Biochemist: Let's start with the two chains. The target is the Retrotransposon Copia-like N-terminal domain-containing protein from Marchantia polymorpha, and what we have may be only one domain of it.
Target sequence: MGLAKMEIERFNGKGDFALWRQRMKAILVQMKISKTIDPEAKHAESITAEDKAEMNELAYSTIGLYLGDKVLREVANEKTAIGVWAKL
Starting binder, a 94-residue minibinder: SALREAHLIRFLNVSARRLRKAGATPEEIGEELANGLVEGSDARHPPPGLEEAAERIAEEVARGLPPEAREIFLERFRELMAEALEEARREAAQ

This is the structural model for those sequences.
Amino acid sequence: MGLAKMEIERFNGKGDFALWRQRMKAILVQMKISKTIDPEAKHAESITAEDKAEMNELAYSTIGLYLGDKVLREVANEKTAIGVWAKL
Amino acid sequence: SALREAHLIRFLNVSARRLRKAGATPEEIGEELANGLVEGSDARHPPPGLEEAAERIAEEVARGLPPEAREIFLERFRELMAEALEEARREAAQ
Repeated sequence: MGLAKMEIERFNGKGDFALWRQRMKAILVQMKISKTIDPEAKHAESITAEDKAEMNELAYSTIGLYLGDKVLREVANEKTAIGVWAKL
Repeated sequence: SALREAHLIRFLNVSARRLRKAGATPEEIGEELANGLVEGSDARHPPPGLEEAAERIAEEVARGLPPEAREIFLERFRELMAEALEEARREAAQ
């Protein structure tokens, strides 16, 4: 579980977005799922479609945990981690 | 909020599935999920509804486990959550 050691405030649309984004990315790197938000990323051929979907679900849910309710509503129609990440 | 709870449920379901694939026992899964919730929250100011959400999540995760593993997981998860919440209450009273 990668939530524990990274204390970041939820992003509610105010404050230092660049800092929040940097900290959020650091969490995803620590969890080894940062490729889910990188449009240039390539996965190893051995990674199954199931594994990719699982990584996306983990990243998507993690990002949502660090968003305030207003921002969550604004990205509610995004269905992928990269979609949420880009819309922010 | 309902949106945040949905993300938490998804996070914990995926985490449990990954742990099971990695060979974790039901007790280990219970421990890891409970610890993740405790470490990922402000124990002194827990989000409203965290306790209820944790119970719903535990029951959902348990349904994905073999029948003989369900109670072992639930007992361990609930034990650690109760200990963490009790510790947070003592700390807040200081």
How does the binder sit?

Structural biologist: Mostly through its first helix. The binder's Leu3, His7, Leu8 and Phe11 lie against a target surface that includes Leu58, Tyr60, Leu65 and Leu72. Further along the same helix, the binder's Arg17, Arg18 and Lys21 form salt bridges with the target's acidic Glu50, Glu54 and Glu57. At the near end, the binder's Ser1 hydrogen-bonds to the target's Asp69, and Arg4 pairs with Asp69 while also lying close to the target's Arg10. All of this is computed: the poses come from a structure prediction model, the outcomes are that model's judgement of the interface, and no experiment has tested either.

Biochemist: Take the loop after helix 2 first. What does Asp42→Glu do?

Structural biologist: Predicted affinity is essentially unchanged, so the parent sequence keeps Asp42. Neither side chain has a steady contact with the target. The swap keeps the negative charge and adds a little length, which probably matters little at a spot that touches nothing.

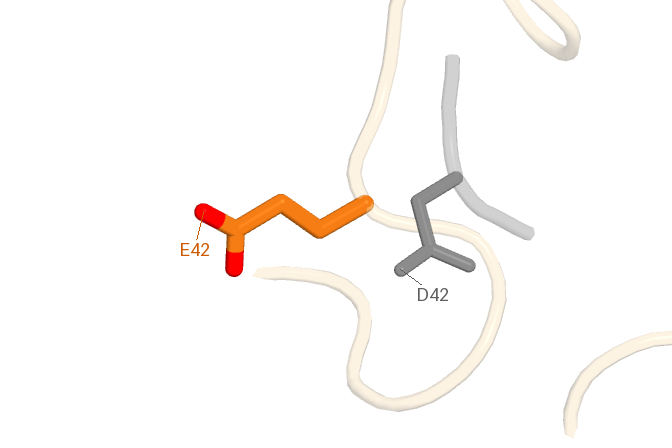
Close-up of Asp42→Glu, with no target residue close enough to be drawn. The close-ups each come from a single predicted structure, whose polar contacts are dashed; the discussion ignores those that don't recur across predictions.

Biochemist: Same loop, three residues on: His45→Asn.

Structural biologist: This one is also level with the parent sequence, and His45 stays. Histidine and asparagine alike sit away from the target in the model, so there is no contact for the swap to improve or spoil.

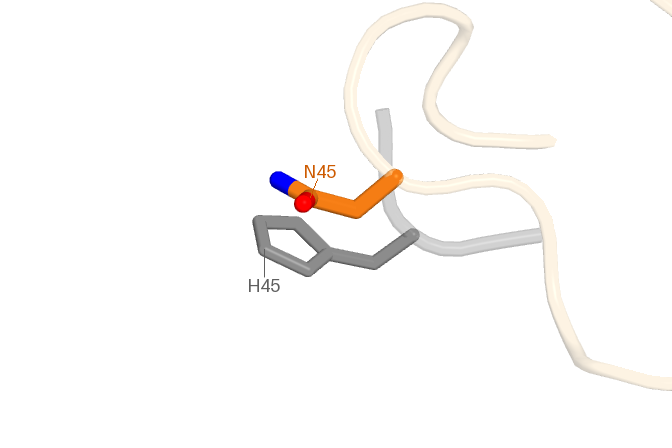
Close-up of His45→Asn, the old binder laid onto the new pose, with no target residue close enough to be drawn.

Biochemist: Now a triple variant on helix 1: Arg4→Gln, Phe11→Glu and Val14→Arg.

Structural biologist: The modelled interaction gets far weaker, and none of the three is kept. In the parent sequence, Arg4 has its salt bridge with the target's Asp69, Phe11 lies against Met1, Leu3, Leu58 and Leu65, and Val14 covers Glu57 and Leu58. The variant isn't placed reliably enough to read new contacts. Putting a charged glutamate where an aromatic ring met greasy target residues is a likely contributor, but the three swaps come together and the loss can't be divided among them.

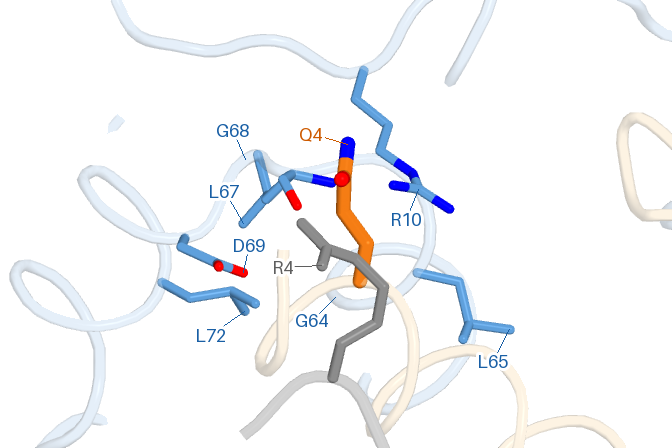
Close-up of Arg4→Gln, the variant laid onto the earlier design's pose, with the target's Arg10, Leu65, Asp69 and Leu72 among the residues drawn.

Biochemist: What about Ala84→Leu, on helix 4?

Structural biologist: No real change in predicted affinity; alanine stays. The position has no steady contact with the target before or after. A bigger greasy side chain presumably needs a partner to be useful, and here the target offers none.

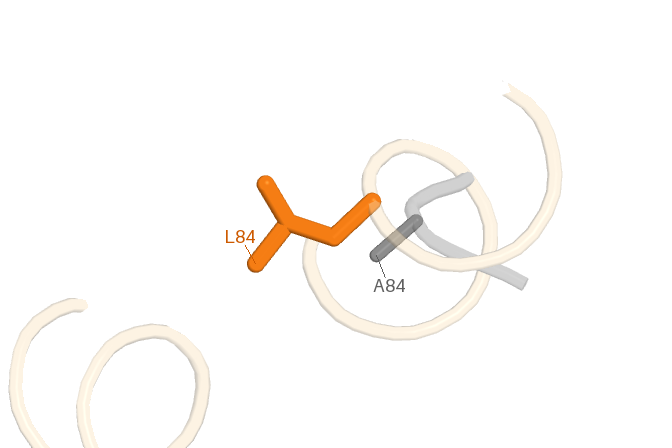
Close-up of Ala84→Leu, with no target residue close enough to be drawn.

Biochemist: On helix 2, Gly40→Arg.

Structural biologist: Predicted affinity increases, and Arg40 becomes part of the parent sequence. Glycine, with no side chain, only grazes the target's Leu3 and Ala4. The arginine side chain hydrogen-bonds to the backbone of Ala4. Nearby, the binder's Ser15 now rests on Leu3 and Glu39 on Lys5. The likely reason is reach: a long polar side chain can use a backbone that glycine cannot.

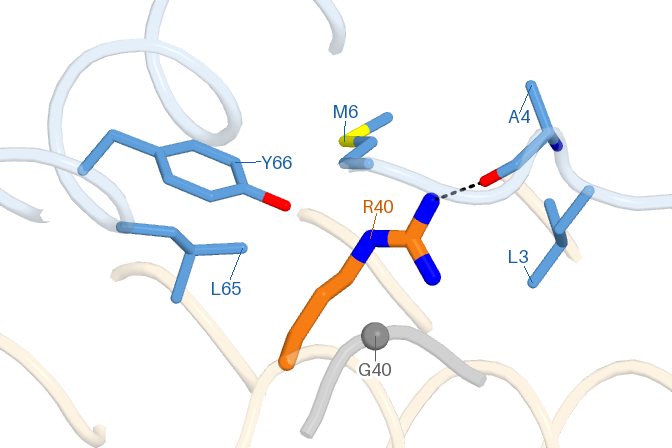
Close-up of Gly40→Arg, with the target's Leu3, Ala4, Met6, Leu65 and Tyr66 drawn.

Biochemist: With Arg40 in place, go to the first residue: Ser1→Val.

Structural biologist: The modelled interaction gets weaker, so serine remains. Ser1 hydrogen-bonds to the target's Asp69 through its side chain; in the variant, only the backbone of Val1 does so. Valine's side chain can't hydrogen-bond, which probably makes it a poorer neighbour for a charged aspartate.

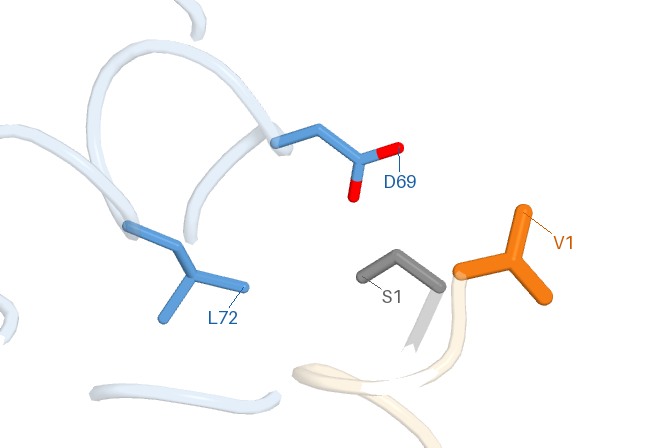
Close-up of Ser1→Val, with the target's Asp69 and Leu72 drawn.

Biochemist: Another triple: Asn13→Asp and Arg18→Met on helix 1, with Glu32→Arg on helix 2.

Structural biologist: It comes out about even, and the parent sequence carries on without them. Asn13 has no steady contact, and neither does Asp13. Arg18 has a salt bridge with the target's Glu54 and covers Leu58; Met18 gives up the salt bridge but still covers both residues. Glu32 grazes Gly2 and Leu3, a touch Arg32 loses. Perhaps methionine's greasy contact makes up for the missing charge pair, though effects of the other two swaps could also be cancelling out.

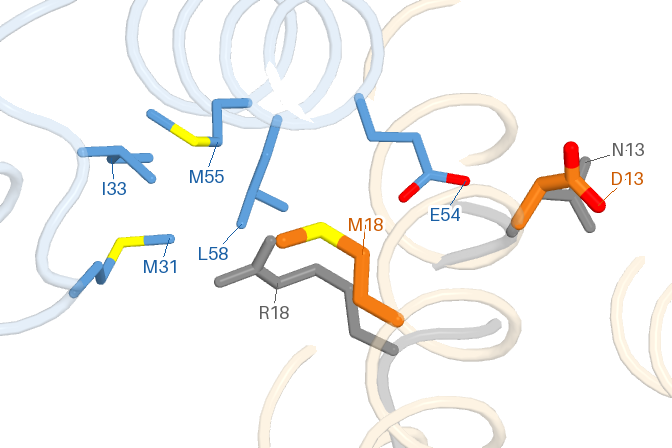
Close-up of Arg18→Met and Asn13→Asp, with the target's Met31, Ile33, Glu54, Met55 and Leu58 drawn.

Biochemist: Next is Val14→Ala on helix 1 together with Leu37→Pro on helix 2.

Structural biologist: Predicted affinity decreases, and both swaps are dropped. Ala14 still touches the target's Glu57 and Leu58, just as Val14 does. Leu37 has no steady contact, while Pro37 grazes Leu65 and Tyr66. Around them, His7 loses its contact with Leu65, and the salt bridge to Glu57 passes from the binder's Arg17 to its Arg10. I suspect the proline, since proline tends to disrupt helices, but this variant can't separate it from the alanine.

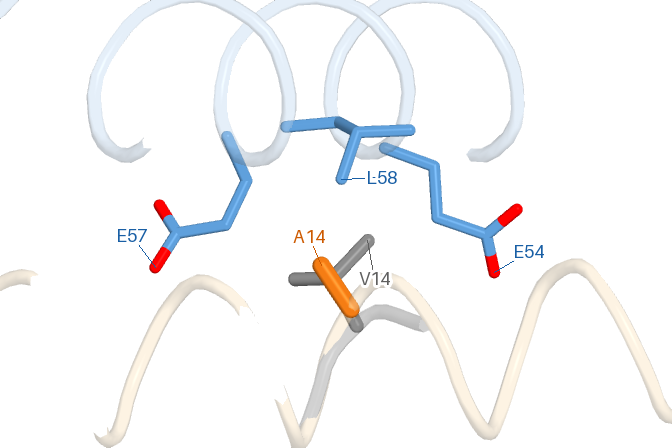
Close-up of Val14→Ala, with the target's Glu54, Glu57 and Leu58 drawn.

Biochemist: One residue earlier on helix 2, then: Gly36→Ser.

Structural biologist: Nothing much happens to the prediction, and glycine stays. Gly36 only brushes the target's Leu3, and Ser36 has no steady contact. Some neighbouring contacts disappear, including the binder's Lys21 salt bridge with Glu50, yet the overall prediction holds level. The small size of the swap, at the edge of the interface, may be why.

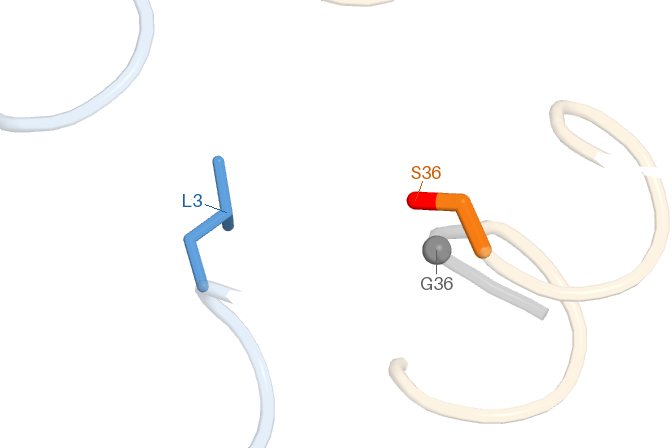
Close-up of Gly36→Ser, with the target's Leu3 drawn.

Biochemist: Back to helix 1 with a charge reversal: Arg4→Glu.

Structural biologist: It weakens the modelled interaction, so arginine holds its place. Arg4 pairs with the target's Asp69, hydrogen-bonds to the backbone of Leu67, and lies against Arg10 and Leu72, despite sharing a charge with Arg10. Glu4 reverses the picture: it pairs with Arg10 but now sits near Asp69, negative beside negative. That repulsion, along with the lost contact on Leu72, is a reasonable explanation.

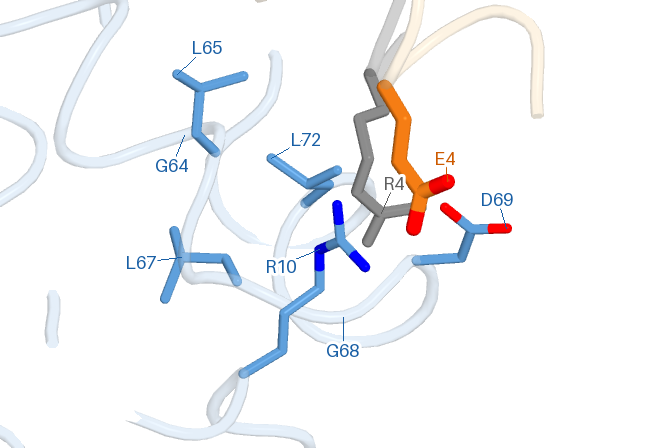
Close-up of Arg4→Glu, with the target's Arg10, Leu65, Leu67, Asp69 and Leu72 among the residues drawn.

Biochemist: Asp42→Glu returns, this time with Leu65→Met in a binder loop.

Structural biologist: Predicted affinity stays about where it is, and neither swap is adopted. This is the binder's own Leu65, not the target's, and it has no steady contact with the target as leucine or as methionine. Residue 42 has none either. Both swaps are conservative and away from the interface, which fits a flat result.

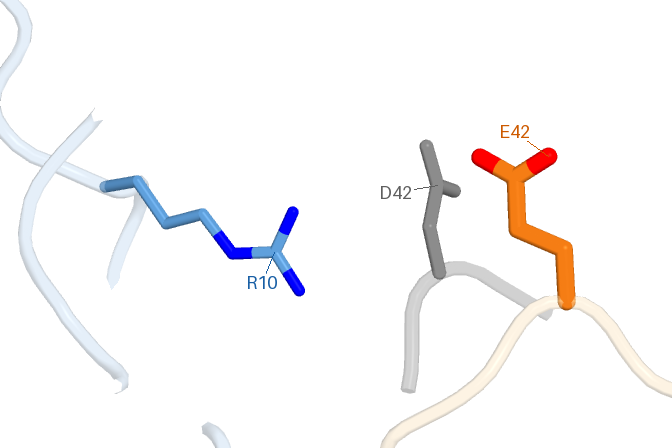
Close-up of Asp42→Glu, with the target's Arg10 drawn.

Biochemist: A triple across two helices: Leu8→Asp, Glu32→Asp and Arg40→Ser.

Structural biologist: The prediction worsens, and all three are left out. In the parent sequence, Leu8 lies against the target's Leu65, Glu32 grazes Gly2 and Leu3, and Arg40 hydrogen-bonds to the backbone of Ala4. The model doesn't settle the variant well enough to say what replaces them. A charged aspartate facing a leucine is an unfavourable match, and serine is much shorter than arginine, so either could contribute; the variant doesn't tell us which.

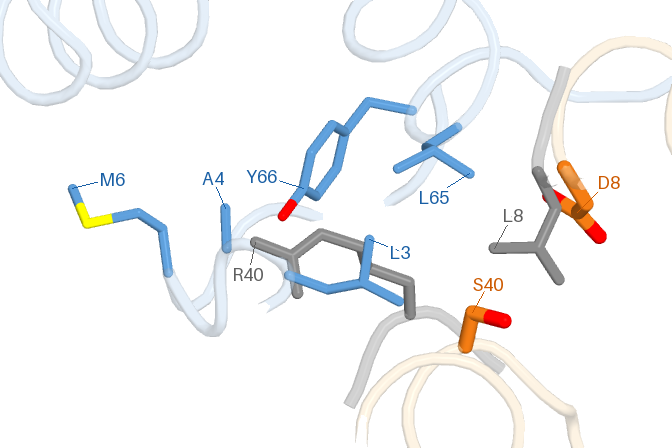
Close-up of Arg40→Ser and Leu8→Asp, with the target's Leu3, Ala4, Met6, Leu65 and Tyr66 drawn.

Biochemist: Now three swaps we have met before, combined: Val14→Ala, Asp42→Glu and His45→Asn.

Structural biologist: Together they raise predicted affinity, and all three enter the parent sequence. Ala14 keeps its contact with the target's Leu58 but not with Glu57. Glu42 grazes Arg10, and Asn45 still touches nothing. Elsewhere, the binder's Arg10 gains a salt bridge with Glu57, while Ser1 loses its hydrogen bond to Asp69. The smaller alanine may let the helix settle differently, but that is a guess: no variant tests Val14→Ala alone.

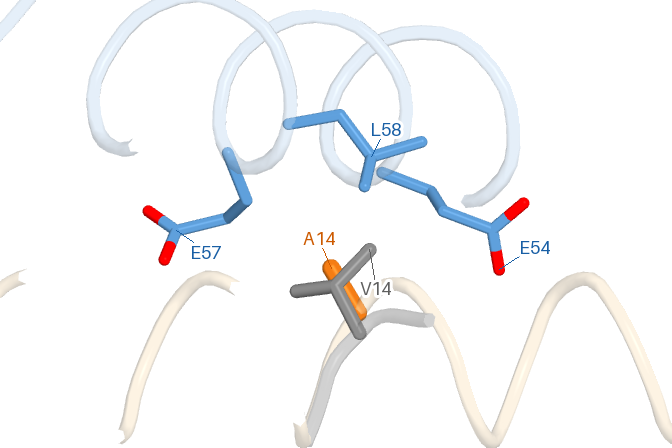
Close-up of Val14→Ala, with the target's Glu54, Glu57 and Leu58 drawn.

Biochemist: Building on that, Leu50→Ser on helix 3 and Ile72→Val on helix 4.

Structural biologist: The modelled interaction gets far stronger, and both are carried forward. Yet neither position has a steady contact with the target, before or after. What shifts is elsewhere: Ser1 regains its hydrogen bond to Asp69, Glu39 hydrogen-bonds to the backbone of the target's Lys5, and Arg40 leans on Lys5. On the other side, Phe11 loses Leu58. These contacts don't really explain so large a gain, and the two swaps can't be told apart.

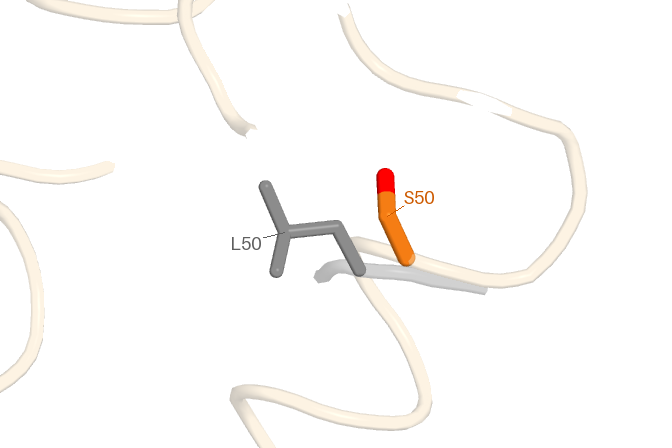
Close-up of Leu50→Ser, the old binder laid onto the new pose, with no target residue close enough to be drawn.

Biochemist: And if two of the adopted residues change again: Arg40→Glu with Glu42→Ile?

Structural biologist: Predicted affinity falls, so Arg40 and Glu42 both stay. In this parent sequence, Arg40 hydrogen-bonds to the backbone of the target's Leu3 and lies against Lys5, and Glu42 has a salt bridge with Arg10. Glu40 only grazes Arg10 and Tyr66, and Ile42 has no steady contact. Losing polar and charged partners at both positions probably hurts, though their shares remain unknown.

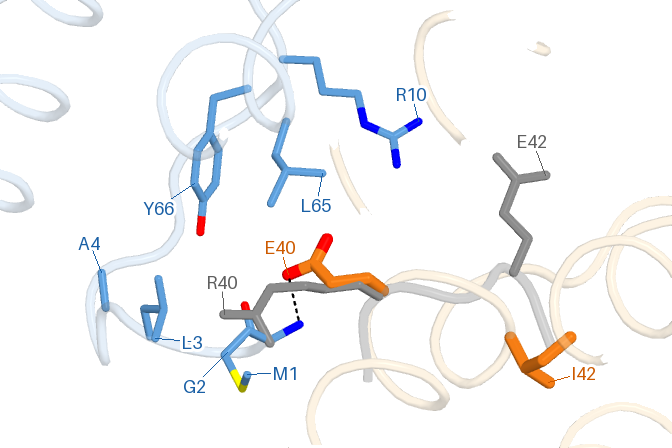
Close-up of Arg40→Glu and Glu42→Ile, with the target's Leu3, Ala4, Arg10, Leu65 and Tyr66 among the residues drawn.

Biochemist: Position 4 once more, this time with an aromatic: Arg4→Trp.

Structural biologist: Predicted affinity goes up, and Trp4 joins the parent sequence. Arg4's salt bridge with the target's Asp69 is gone. In exchange, Trp4 lies against Arg10, Leu65 and Leu72, and its side chain hydrogen-bonds to the backbone of Leu65. A large, neutral aromatic probably suits this mixed patch because it covers the leucines without setting like charges against either Arg10 or Asp69.

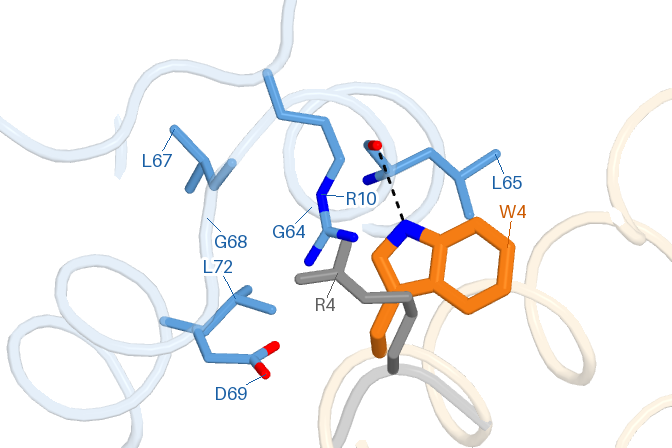
Close-up of Arg4→Trp, with the target's Arg10, Leu65, Leu67, Asp69 and Leu72 among the residues drawn.

Biochemist: So where does that leave the binder?

Structural biologist: The last parent sequence is the best of all, with a far stronger predicted interaction than the starting design. It carries Arg4→Trp, Val14→Ala, Gly40→Arg, Asp42→Glu, His45→Asn, Leu50→Ser and Ile72→Val.
Final binder sequence: SALWEAHLIRFLNASARRLRKAGATPEEIGEELANGLVERSEARNPPPGSEEAAERIAEEVARGLPPEAREVFLERFRELMAEALEEARREAAQ

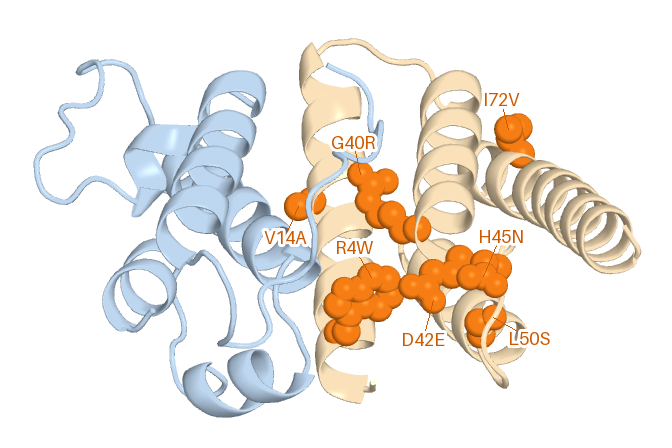
The whole final complex, target in pale blue and binder in pale orange, with the side chains that differ from the start shown as orange spheres.

Biochemist: What, then, does this target want from a binder?

Structural biologist: The predictions favor a first helix with a greasy face. Leu3, His7, Leu8 and Phe11 cover target residues such as Leu58, Tyr60, Leu65 and Leu72. Acidic swaps at 8 and 11 appear only in losing combinations, so avoiding charge there is sensible but not proven. Position 4 is clearer, because two swaps are tested alone: tryptophan beats arginine, and arginine beats glutamate. At position 14, alanine is acceptable in the best design, but its own effect is unresolved.

Biochemist: And the polar contacts?

Structural biologist: Position 1 favors serine over valine, beside the target's Asp69. Position 40 favors a long, basic arginine over glycine, reaching the backbone near the target's Leu3 and Ala4; serine and glutamate there appear only in weaker combinations. Basic residues at 10, 18 and 21 suit the acidic stretch from Glu50 to Glu57, although a variant with methionine at 18 holds level, so not every salt bridge looks essential. I would also be wary of proline at 37, within helix 2, with the caveat that it is tested only alongside another swap.

Biochemist: What about residues that never touch the target?

Structural biologist: Most such swaps do little: Ala84→Leu, and Asp42→Glu or His45→Asn alone. But Leu50→Ser with Ile72→Val brings a large predicted gain that the contacts don't explain. So put the most care into helix 1 and position 40, and don't assume the rest of the scaffold is irrelevant.